An arginine commands attention on this target: long, positively charged, and set on a helix among greasy and aromatic neighbors. A partner there must satisfy its charge and also cover the nonpolar surface around it. The target is the HTH araC/xylS-type domain-containing protein from a candidate division KSB1 bacterium, and the sequence shown may be only one domain of it. Domains of this family typically bind DNA.

Everything below, structures and outcomes alike, is computed; nothing has been measured in an assay.

Target sequence: MPKQTAIAQAIGFLKANWLDGKSLKEIAHLHRVDAGNLVRAFRKQEGMTVKQFVDQKRKEHVLARLSDMKFLGYAIGAELGFANDLAFYRWVKRAFGVSFVELRARNSGDQKPGRSAKTIKE

The binder is an antibody Fv, numbered sequentially along each chain as shown.

Starting heavy and light chains: VH: EVQLVESGGNLVQPGGSLRLSCEVSGFTFSNDIFSWVRQAPGQGLEWLSIIFGNGRTNYAESVKDRFTISRPDSKNTLYLQMNSLRAEDTGTYFCARISQSSSGLDVVWGQGTTVTVSS VL: DIQMTQSPSSLSASVGDRVTITCQASQDIYNYLNWYQQKPGKAPKLLIYGASNLHTGVSSKFSGSGSGTHFTLTISSLQPEDIATYYCQQMLYSPSSFGGGTKVEIK

Predicted structure:
């Protein structure tokens, strides 16, 4: 496989499977590309680091789940692959600037009227 | 409408193994959470383990490395594999389904199955 | 792990009495607390979730309050069908934990 095609495929895989938790080294190995080249190509193409991309996706996931997970704090962290609940809650505070409970209070009520049970289940 | 029925409780000797089953019927969601809780005779509830919708698990320290919770994708059955059983593992074992929606939190319990660990 | 301390461990009250049970967490759990009722020989039943939200179909004689580390379950008028053991459970951290239970009896 040509190197640039393989790098493009590795970037596409990473963006589609960010929740998987596979490391850059694993993704580079799977696509038979150099990890350093993958990192540089990702940064050039996306305008951000892989870590920044994953953090952005995690923030989006938390916001999407707030309205339907407000009584089970640990469930969202488990979905995102955090090793323990403390790590998740500390990450939320860093990423959003407020505690998980404060973030939930700000966002959960405003999203309920337009969100059916069907939407929440997906 | 969701119902849970535990089975597999038995008399076993210390050091033995036992697998409990929890049959889940009714409508469930892929992100539902399942847990095992036990109750020694005349005692309170003790949380044991949990399995999340994505298959991740956690355990109480008292059973860590001896008990394994699992939920095979092809079946509506939750399992608790219990190894290296001790007298203090004697009790009634409940499975529970935890679900949350925009309308609130629900926790549905099974009826329990009894495990006795004795010489 | 979070320690959950219930008090009292048991109580006796007369029919019609107002009954209050307390639960204290060893660290802040905000409002992530459930209350359960367990009648003898039966599985637990969810009464209250999120410290103060009444579960669907549960009598309004039950109410929950508190946040942070101190929580209460109140039975406004005790009746014979309320003879049970009551448990709190924290829902913020995994491993989760239950309180030791409060056995409620009629005098």
């Amino acid at each position: 496989m040509p190197k640039q095609t393989a790098i493009a495929q590795a970037i596409g895989f990473l963006k589609a499977n960010w929740l998987d938790g596979k490391s850059l080294k694993e993704i580079a190995h799977l696509h038979r590309v150099d990890a350093g080249n993958l990192v540089r190509a990702f940064r050039k193409q996306e305008g951000m680091t892989v870590k920044q991309f994953v953090d952005q996706k995690r923030k989006e996931h938390v916001l999407a789940r707030l309205s339907d997970m407000k009584f089970l704090g640990y469930a969202i962290g488990a979905e995102l692959g955090f090793a323990n609940d403390l790590a998740f809650y500390r990450w939320v505070k860093r990423a959003f600037g407020v505690s998980f409970v404060e973030l939930r209070a700000r966002n959960s009520g405003d999203q309920k009227p337009g969100r059916s049970a069907k939407t929440i289940k997906e | 409408e969701v119902q849970l029925v535990e089975s597999g409780g038995n008399l076993v000797q210390p050091g033995g193994s036992l697998r409990l089953s929890c049959e889940v019927s009714g409508f469930t969601f892929s992100n539902d959470i399942f847990s095992w809780v036990r109750q020694a005779p005349g005692q309170g509830l003790e949380w044991l383990s949990i399995i999340f919708g994505n298959g991740r698990t956690n355990y109480a320290e008292s059973v860590k490395d001896r008990f394994t919770i699992s939920r095979p994708d092809s079946k509506n059955t939750l399992y608790l594999q219990m190894n290296s059983l001790r007298a203090e593992d004697t009790g009634t074992y409940f499975c529970a389904r935890i679900s949350q929606s925009s309308s609130g939190l629900d926790v549905v319990w099974g009826q329990g199955t009894t495990v006795t660990v004795s010489s | 792990d979070i320690q959950m301390t219930q008090s009292p461990s048991s109580l006796s009250a007369s029919v019609g009495d107002r009954v209050t049970i307390t639960c204290q967490a060893s660290q802040d759990i905000y409002n992530y607390l459930n209350w359960y009722q367990q009648k003898p020989g039966k599985a637990p039943k969810l009464l209250i979730y999120g410290a103060s939200n009444l579960h669907t179909g549960v009598s309004s004689k039950f109410s929950g309050s508190g946040s942070g580390t101190h929580f209460t379950l109140t039975i406004s008028s005790l009746q014979p069908e309320d003879i049970a053991t009551y448990y709190c459970q924290q829902m913020l951290y995994s491993p989760s934990s239950f309180g030791g239970g409060t056995k409620v009896e009629i005098k």

The arginine is R104. Around it on the target lie F100 and V101 on the same helix, the stretch M69 to Y74, and acidic residues such as E79, D85 and D110. For the starting design, the model can't settle on a placement against this surface, so its contacts are unknown. It is the first running best.

## Heavy chain 27, 56 and 104, with light chain 49

This mutant carries four edits: F to W at position 27 (CDR-H1), R to W at position 56 (CDR-H2) and G to L at position 104 (CDR-H3) of the heavy chain, and Y to L at position 49 of the light chain, a framework residue. What the old residues touch is unknown.

Summary for the four edits: a predicted setback, so the starting design stays. The mutant has no reliable placement either. The edits remove a positive charge and an aromatic ring, but with four changes together, none can be singled out for blame.

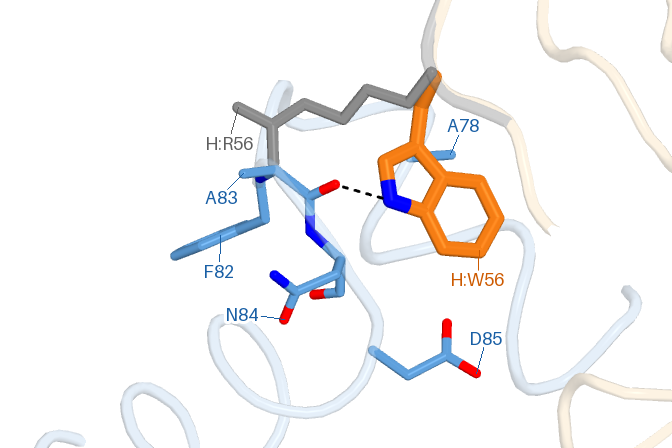
Heavy R56W, with the old side chain in gray, the new one in orange and target residues A78, F82, A83, N84 and D85 in blue; the old binder is laid onto the new pose. Throughout, dashed lines are the polar contacts of just the one model drawn; only those that persist from model to model count as bonds in the text.

## Heavy chain 105, with light chain 30, 31 and 32

The edits are L to F at position 105 of the heavy chain (CDR-H3), and Y to F at position 30, N to R at position 31 and Y to I at position 32 of the light chain (all CDR-L1). The old contacts are again unknown.

The complex formed by the target and this mutant is likely looser than with the running best, which stays unchanged. No trustworthy contacts emerge. Two tyrosines lose their hydroxyls, one of them its ring as well, but the result belongs to the group.

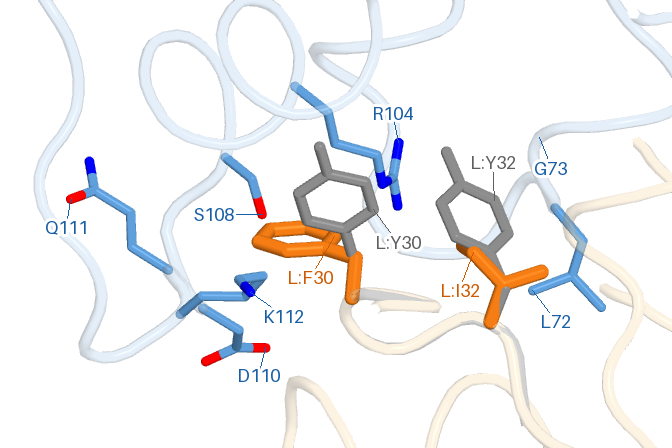
Light Y32I and Y30F near target residues L72, G73, R104, S108 and D110, with the old binder laid onto the new pose.

## Light chain 32, to serine

Now a single edit: Y to S at position 32 of the light chain, in CDR-L1. The tyrosine's contacts in the running best remain unresolved.

Evaluated alone, this mutant is predicted to bind more weakly than the running best, and the edit is dropped. The serine's contacts are unresolved too. Serine is small and has no ring, so lost aromatic surface is a plausible cause, though no contact confirms it.

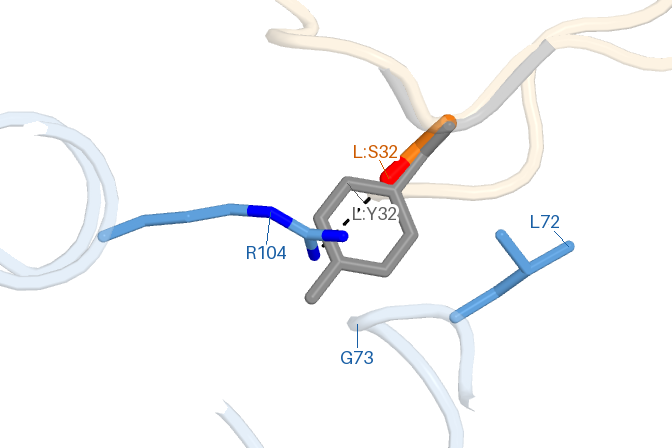
Light Y32S near target residues L72, G73 and R104, with the old binder laid onto the new pose.

## Light chain 93, to phenylalanine

The edit is Y to F at position 93 of the light chain, in CDR-L3. It removes one hydroxyl and keeps the ring. What the tyrosine touches is unknown.

With F93 in the binder, the prediction is a far better binder than the running best, and the edit is carried forward. The model now commits to a placement, with F93 against target D85 and Y89. Perhaps the plain ring suits this spot because it buries no hydroxyl.

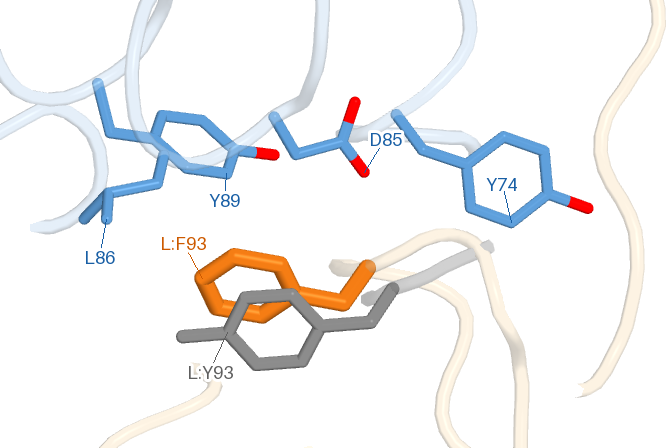
Light Y93F near target residues Y74, D85, L86 and Y89.

## Light chain 32, to arginine

With a placement in hand, the old contacts can be read. Light Y32 lies against target K70, F71, L72, G73, F100 and R104. The edit is Y to R at position 32.

From what the model says, this edit likely diminishes binding, and by a large margin; the running best stands. The confident placement is lost along with every contact listed. The likely reason is charge: the new arginine would sit where the tyrosine met two positive target residues, K70 and R104.

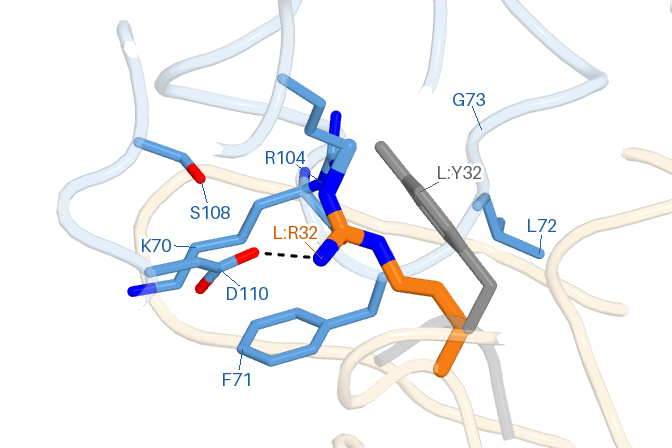
Light Y32R near target residues K70, F71, L72, G73, R104, S108 and D110.

## Light chain 30, to aspartate

Light Y30, also in CDR-L1, covers target V101, R104 and A105 and hydrogen-bonds to S108. The edit is Y to D at position 30, which offers R104 a negative partner at the cost of a ring.

Summary for Y to D: a predicted setback, not carried forward. D30 does form a salt bridge with R104 and still touches V101, but the contact with A105 and the hydrogen bond to S108 go, and light L92 lets go of V101. The new charge pair apparently doesn't repay the lost surface.

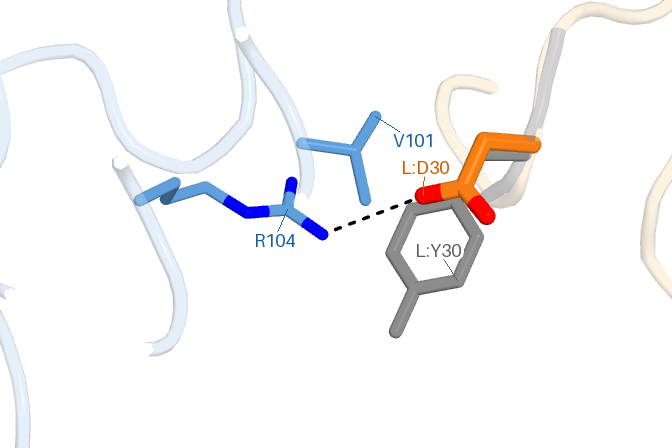
Light Y30D near target residues V101 and R104, with the old binder laid onto the new pose.

## Heavy chain 104, to serine

Heavy G104, in CDR-H3, only grazes target F71. The edit is G to S at position 104, adding a small polar side chain.

The complex formed by the target and this mutant is likely no different from the running best, which is kept. S104 grazes K70 instead, and the backbone of neighboring heavy S102 gains a hydrogen bond to K70. A small side chain at the rim of the contact probably has little to offer or to spoil.

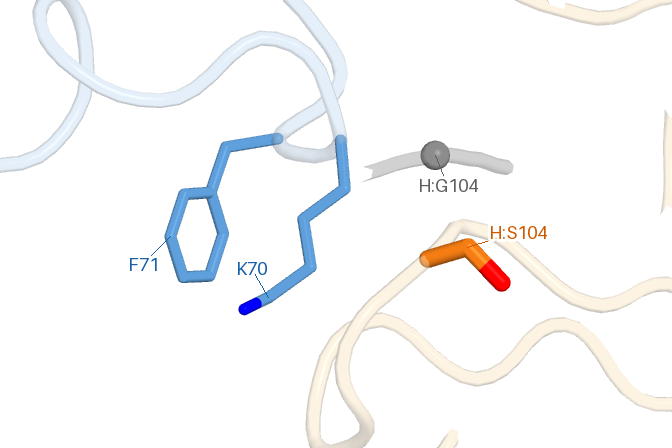
Heavy G104S near target residues K70 and F71.

## Light chain 31, to lysine

Light N31, in CDR-L1, makes only slight contact with target K70 and R104. The edit is N to K at position 31, adding a positive charge.

Evaluated on the running best, this mutant is predicted to bind more strongly, and K31 is carried forward. Yet the lysine holds no steady contact with the target, so the contacts don't explain the gain.

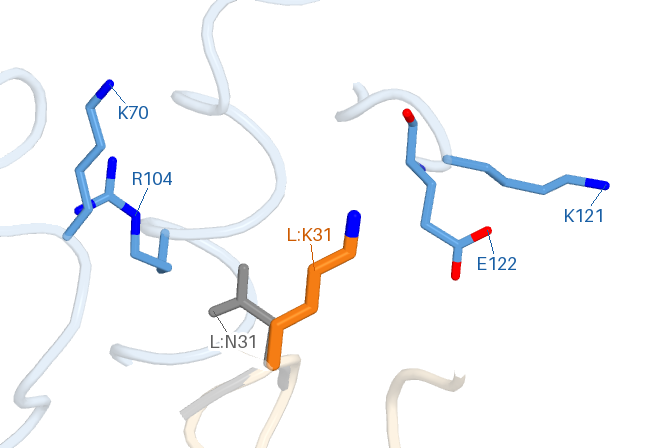
Light N31K near target residues K70, R104, K121 and E122.

## Light chain 91, to glutamine

Light M91, in CDR-L3, rests on target L72, and its backbone hydrogen-bonds to the backbone of G73. The edit is M to Q at position 91.

With Q91 in the binder, the prediction is a mutant on par with the running best, which doesn't change. Q91 covers L72 and Y74 and hydrogen-bonds to Y74, but the backbone pairing with G73 is gone. A polar gain may simply be offsetting a backbone loss.

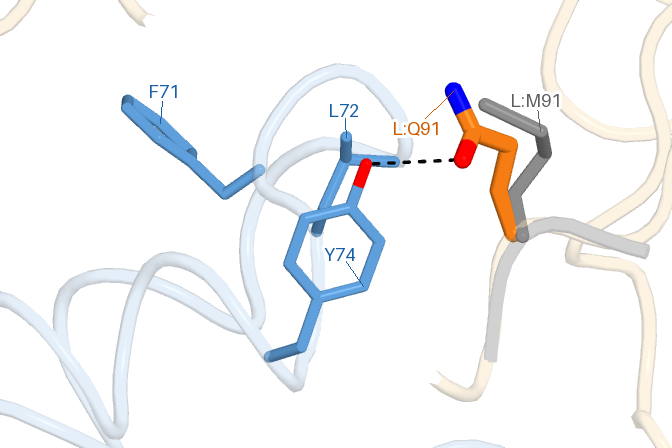
Light M91Q near target residues F71, L72 and Y74.

## Light chain 94, to tryptophan

Light S94, in CDR-L3, hydrogen-bonds to target D85 through both its backbone and its side chain. The edit is S to W at position 94.

From what the model says, this edit likely diminishes binding, so serine stays. W94 keeps the backbone hydrogen bond and lies against D85, but the side chain's own hydrogen bond is lost. A large, mostly nonpolar group is probably a poor substitute for a small hydroxyl beside an acid, even though heavy F52 gains contact with A75.

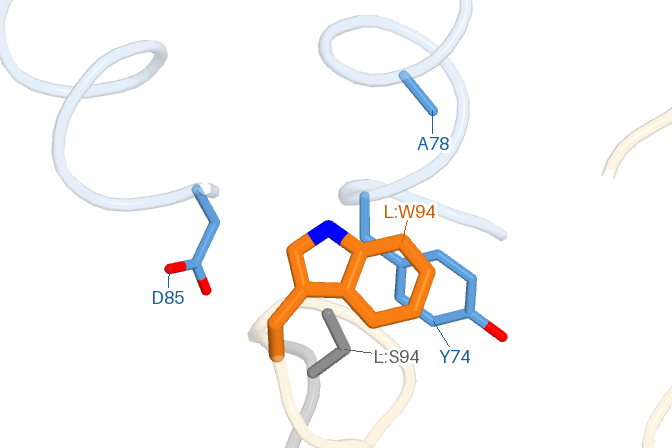
Light S94W near target residues Y74, A78 and D85.

## Heavy chain 104, with light chain 53, 91 and 92

Four edits come together: G to S at position 104 of the heavy chain, and N to F at position 53 (CDR-L2), M to Q at position 91 and L to M at position 92 (both CDR-L3) of the light chain. Before them, G104 and N53 each graze target F71, and M91 rests on L72 and pairs with G73. L92 covers Y89, F100 and V101, and its backbone bonds to Y74 and Y89.

Summary for the set: a predicted improvement, and all four are carried forward. The binder shifts on the target. F53 now covers M69, while Q91 bonds to Y74 and this time keeps its pairing with G73. M92 keeps F100 and Y74 but loses Y89 and V101. The serine and the glutamine each looked neutral alone on earlier backgrounds; the other two are untested singly, so the credit stays shared.

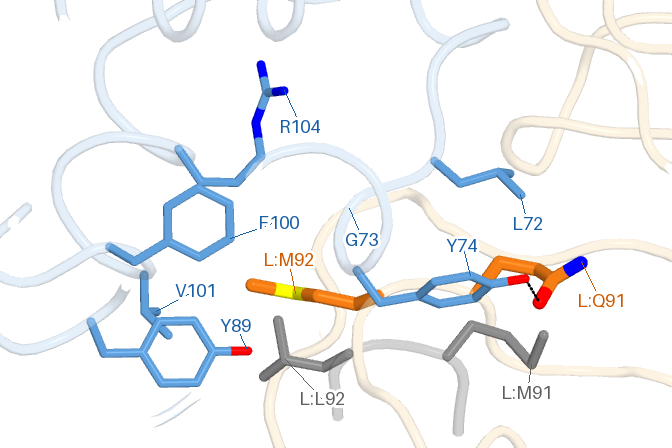
Light L92M and M91Q near target residues L72, G73, Y74, Y89, F100, V101 and R104.

## Light chain 49, to glutamine

Light Y49, a framework residue, lies against target M69 and K70. The edit is Y to Q at position 49.

The complex formed by the target and this mutant is likely looser than with the running best, so tyrosine stays. Q49 meets F71 instead, and the binder shifts: heavy F52 loses A75, heavy Q100 its hydrogen bond to E79, and heavy L105 its contact with K70. Glutamine has no ring to spread over M69 and K70, which may be why.

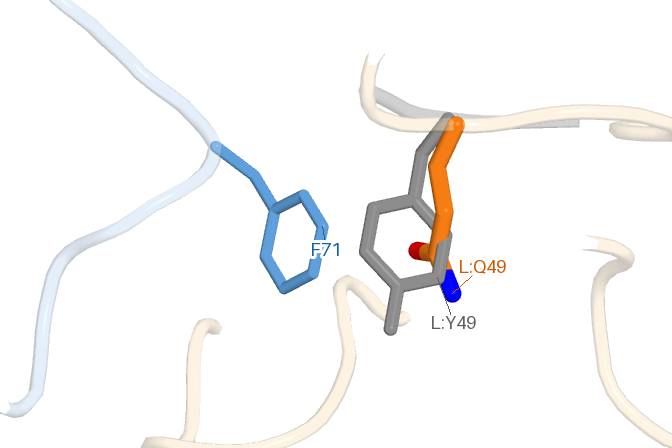
Light Y49Q near target residue F71, with the old binder laid onto the new pose.

## Light chain 31, to aspartate

In the shifted placement, light K31 has found partners: it covers target M69 and forms a salt bridge with D110. The edit is K to D at position 31, a reversal of charge.

Evaluated against the running best, this mutant is predicted to bind more weakly, and lysine is kept. D31 pairs with R104 instead, the binder shifts again, and heavy R56 loses its hydrogen bond to the backbone of F82. One salt bridge replaces another, but the aspartate now shares D110's charge and gives up M69.

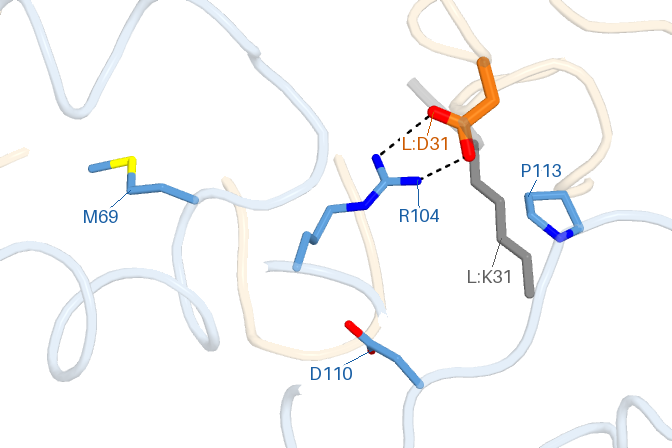
Light K31D near target residues M69, R104, D110 and P113.

## Light chain 30, aspartate again

The edit Y to D at position 30 of the light chain returns on a new background, where Y30 covers target M69 and R104.

With D30 in the binder, the prediction is a mutant on par with the running best, so Y30 remains. D30 again forms a salt bridge with R104 and also touches V101. Against that, K31 leaves M69 and comes close to R104, like charge near like, and light Y32 loses its hydrogen bond to R104. Gain and loss seem to balance here, where on the earlier background they didn't.

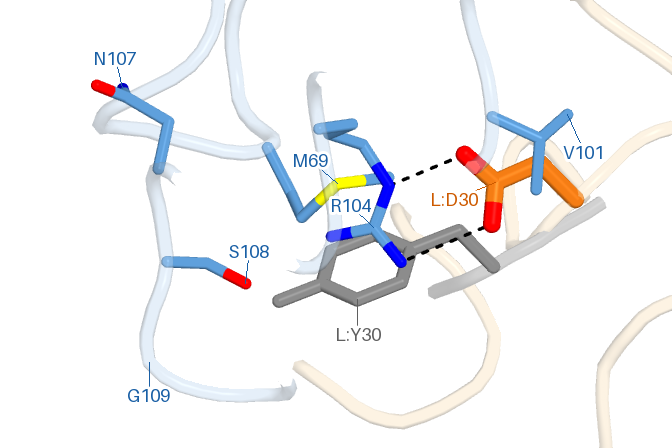
Light Y30D near target residues M69, V101, R104, N107, S108 and G109.

## Heavy chain 98, to tyrosine

Heavy I98, in CDR-H3, only brushes target L72 and Y74. The edit is I to Y at position 98.

From what the model says, this edit likely has no effect on binding, and isoleucine stays. Y98 does lie more firmly against L72, but this added contact brings no predicted benefit, and the contacts don't say why.

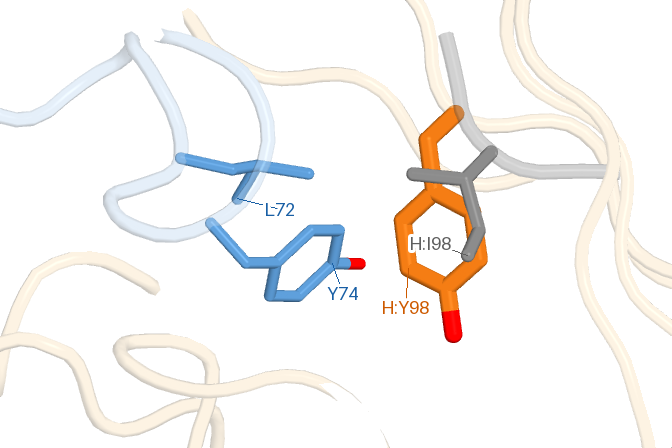
Heavy I98Y near target residues L72 and Y74.

## Heavy chain 105, to histidine

Heavy L105, in CDR-H3, covers target K70 and L72. The edit is L to H at position 105.

Summary for L to H: a large predicted setback, and leucine is kept. H105 still covers both residues and even adds a hydrogen bond to the backbone of K70, while heavy Q100 loses its bond to E79. Those changes hardly account for so large a drop; a polar ring replacing a greasy side chain beside L72 may be part of it.

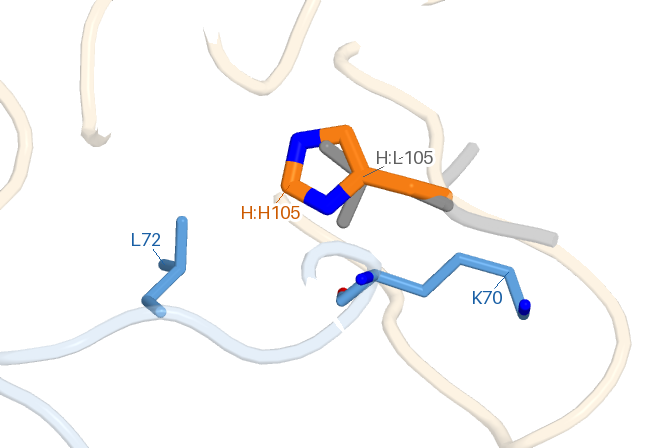
Heavy L105H near target residues K70 and L72.

## The final design

The overall best is the mutant with S104 in the heavy chain and K31, F53, Q91, M92 and F93 in the light chain. It is predicted to be far better than the starting design, with a confidently modelled interface.

Final heavy and light chains: VH: EVQLVESGGNLVQPGGSLRLSCEVSGFTFSNDIFSWVRQAPGQGLEWLSIIFGNGRTNYAESVKDRFTISRPDSKNTLYLQMNSLRAEDTGTYFCARISQSSSSLDVVWGQGTTVTVSS VL: DIQMTQSPSSLSASVGDRVTITCQASQDIYKYLNWYQQKPGKAPKLLIYGASFLHTGVSSKFSGSGSGTHFTLTISSLQPEDIATYYCQQQMFSPSSFGGGTKVEIK

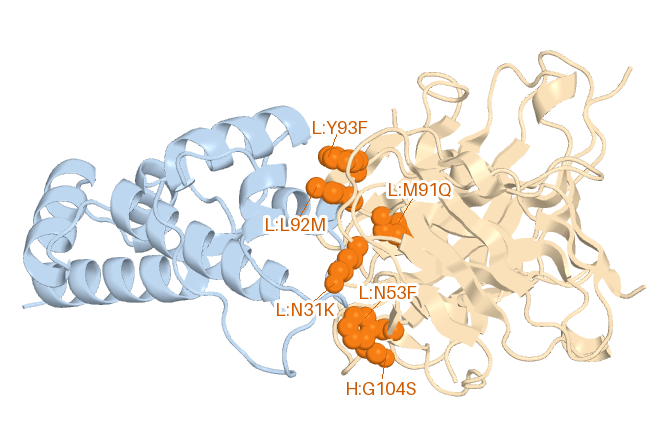
The whole final complex, with the target in pale blue, the binder in pale orange and the side chains that differ from the start as orange spheres.

## What this target wants from a binder

The predictions favor aromatic side chains in the light chain around M69 to G73 and R104. Tyrosine at position 32 is the clearest case: serine and arginine each do worse alone, and isoleucine does worse within a group. Tyrosine at 49 also looks valuable. At 30, aspartate can pair with R104, but it never beats tyrosine.

At light 93, a ring without a hydroxyl is strongly favored near Y89. Light 94 favors a small polar residue, and light 31 a lysine, which can reach D110. Glutamine at 91 suits Y74 but is neutral alone, and the value of F53 and M92 remains unseparated.

In the heavy chain, leucine at 105 covers K70 and L72, and histidine there is costly. In the final model, R56 pairs with D85, Q100 bonds to E79, and F52 covers Y74, A75 and A78; these roles are read from contacts, not from single edits. Positions 98 and 104 look tolerant of the single edits tried.

What to avoid, on these predictions: positive charge at light 32, negative charge at light 31, and bulk at light 94. A new contact or salt bridge is no guarantee of a gain, so weigh what each edit gives up.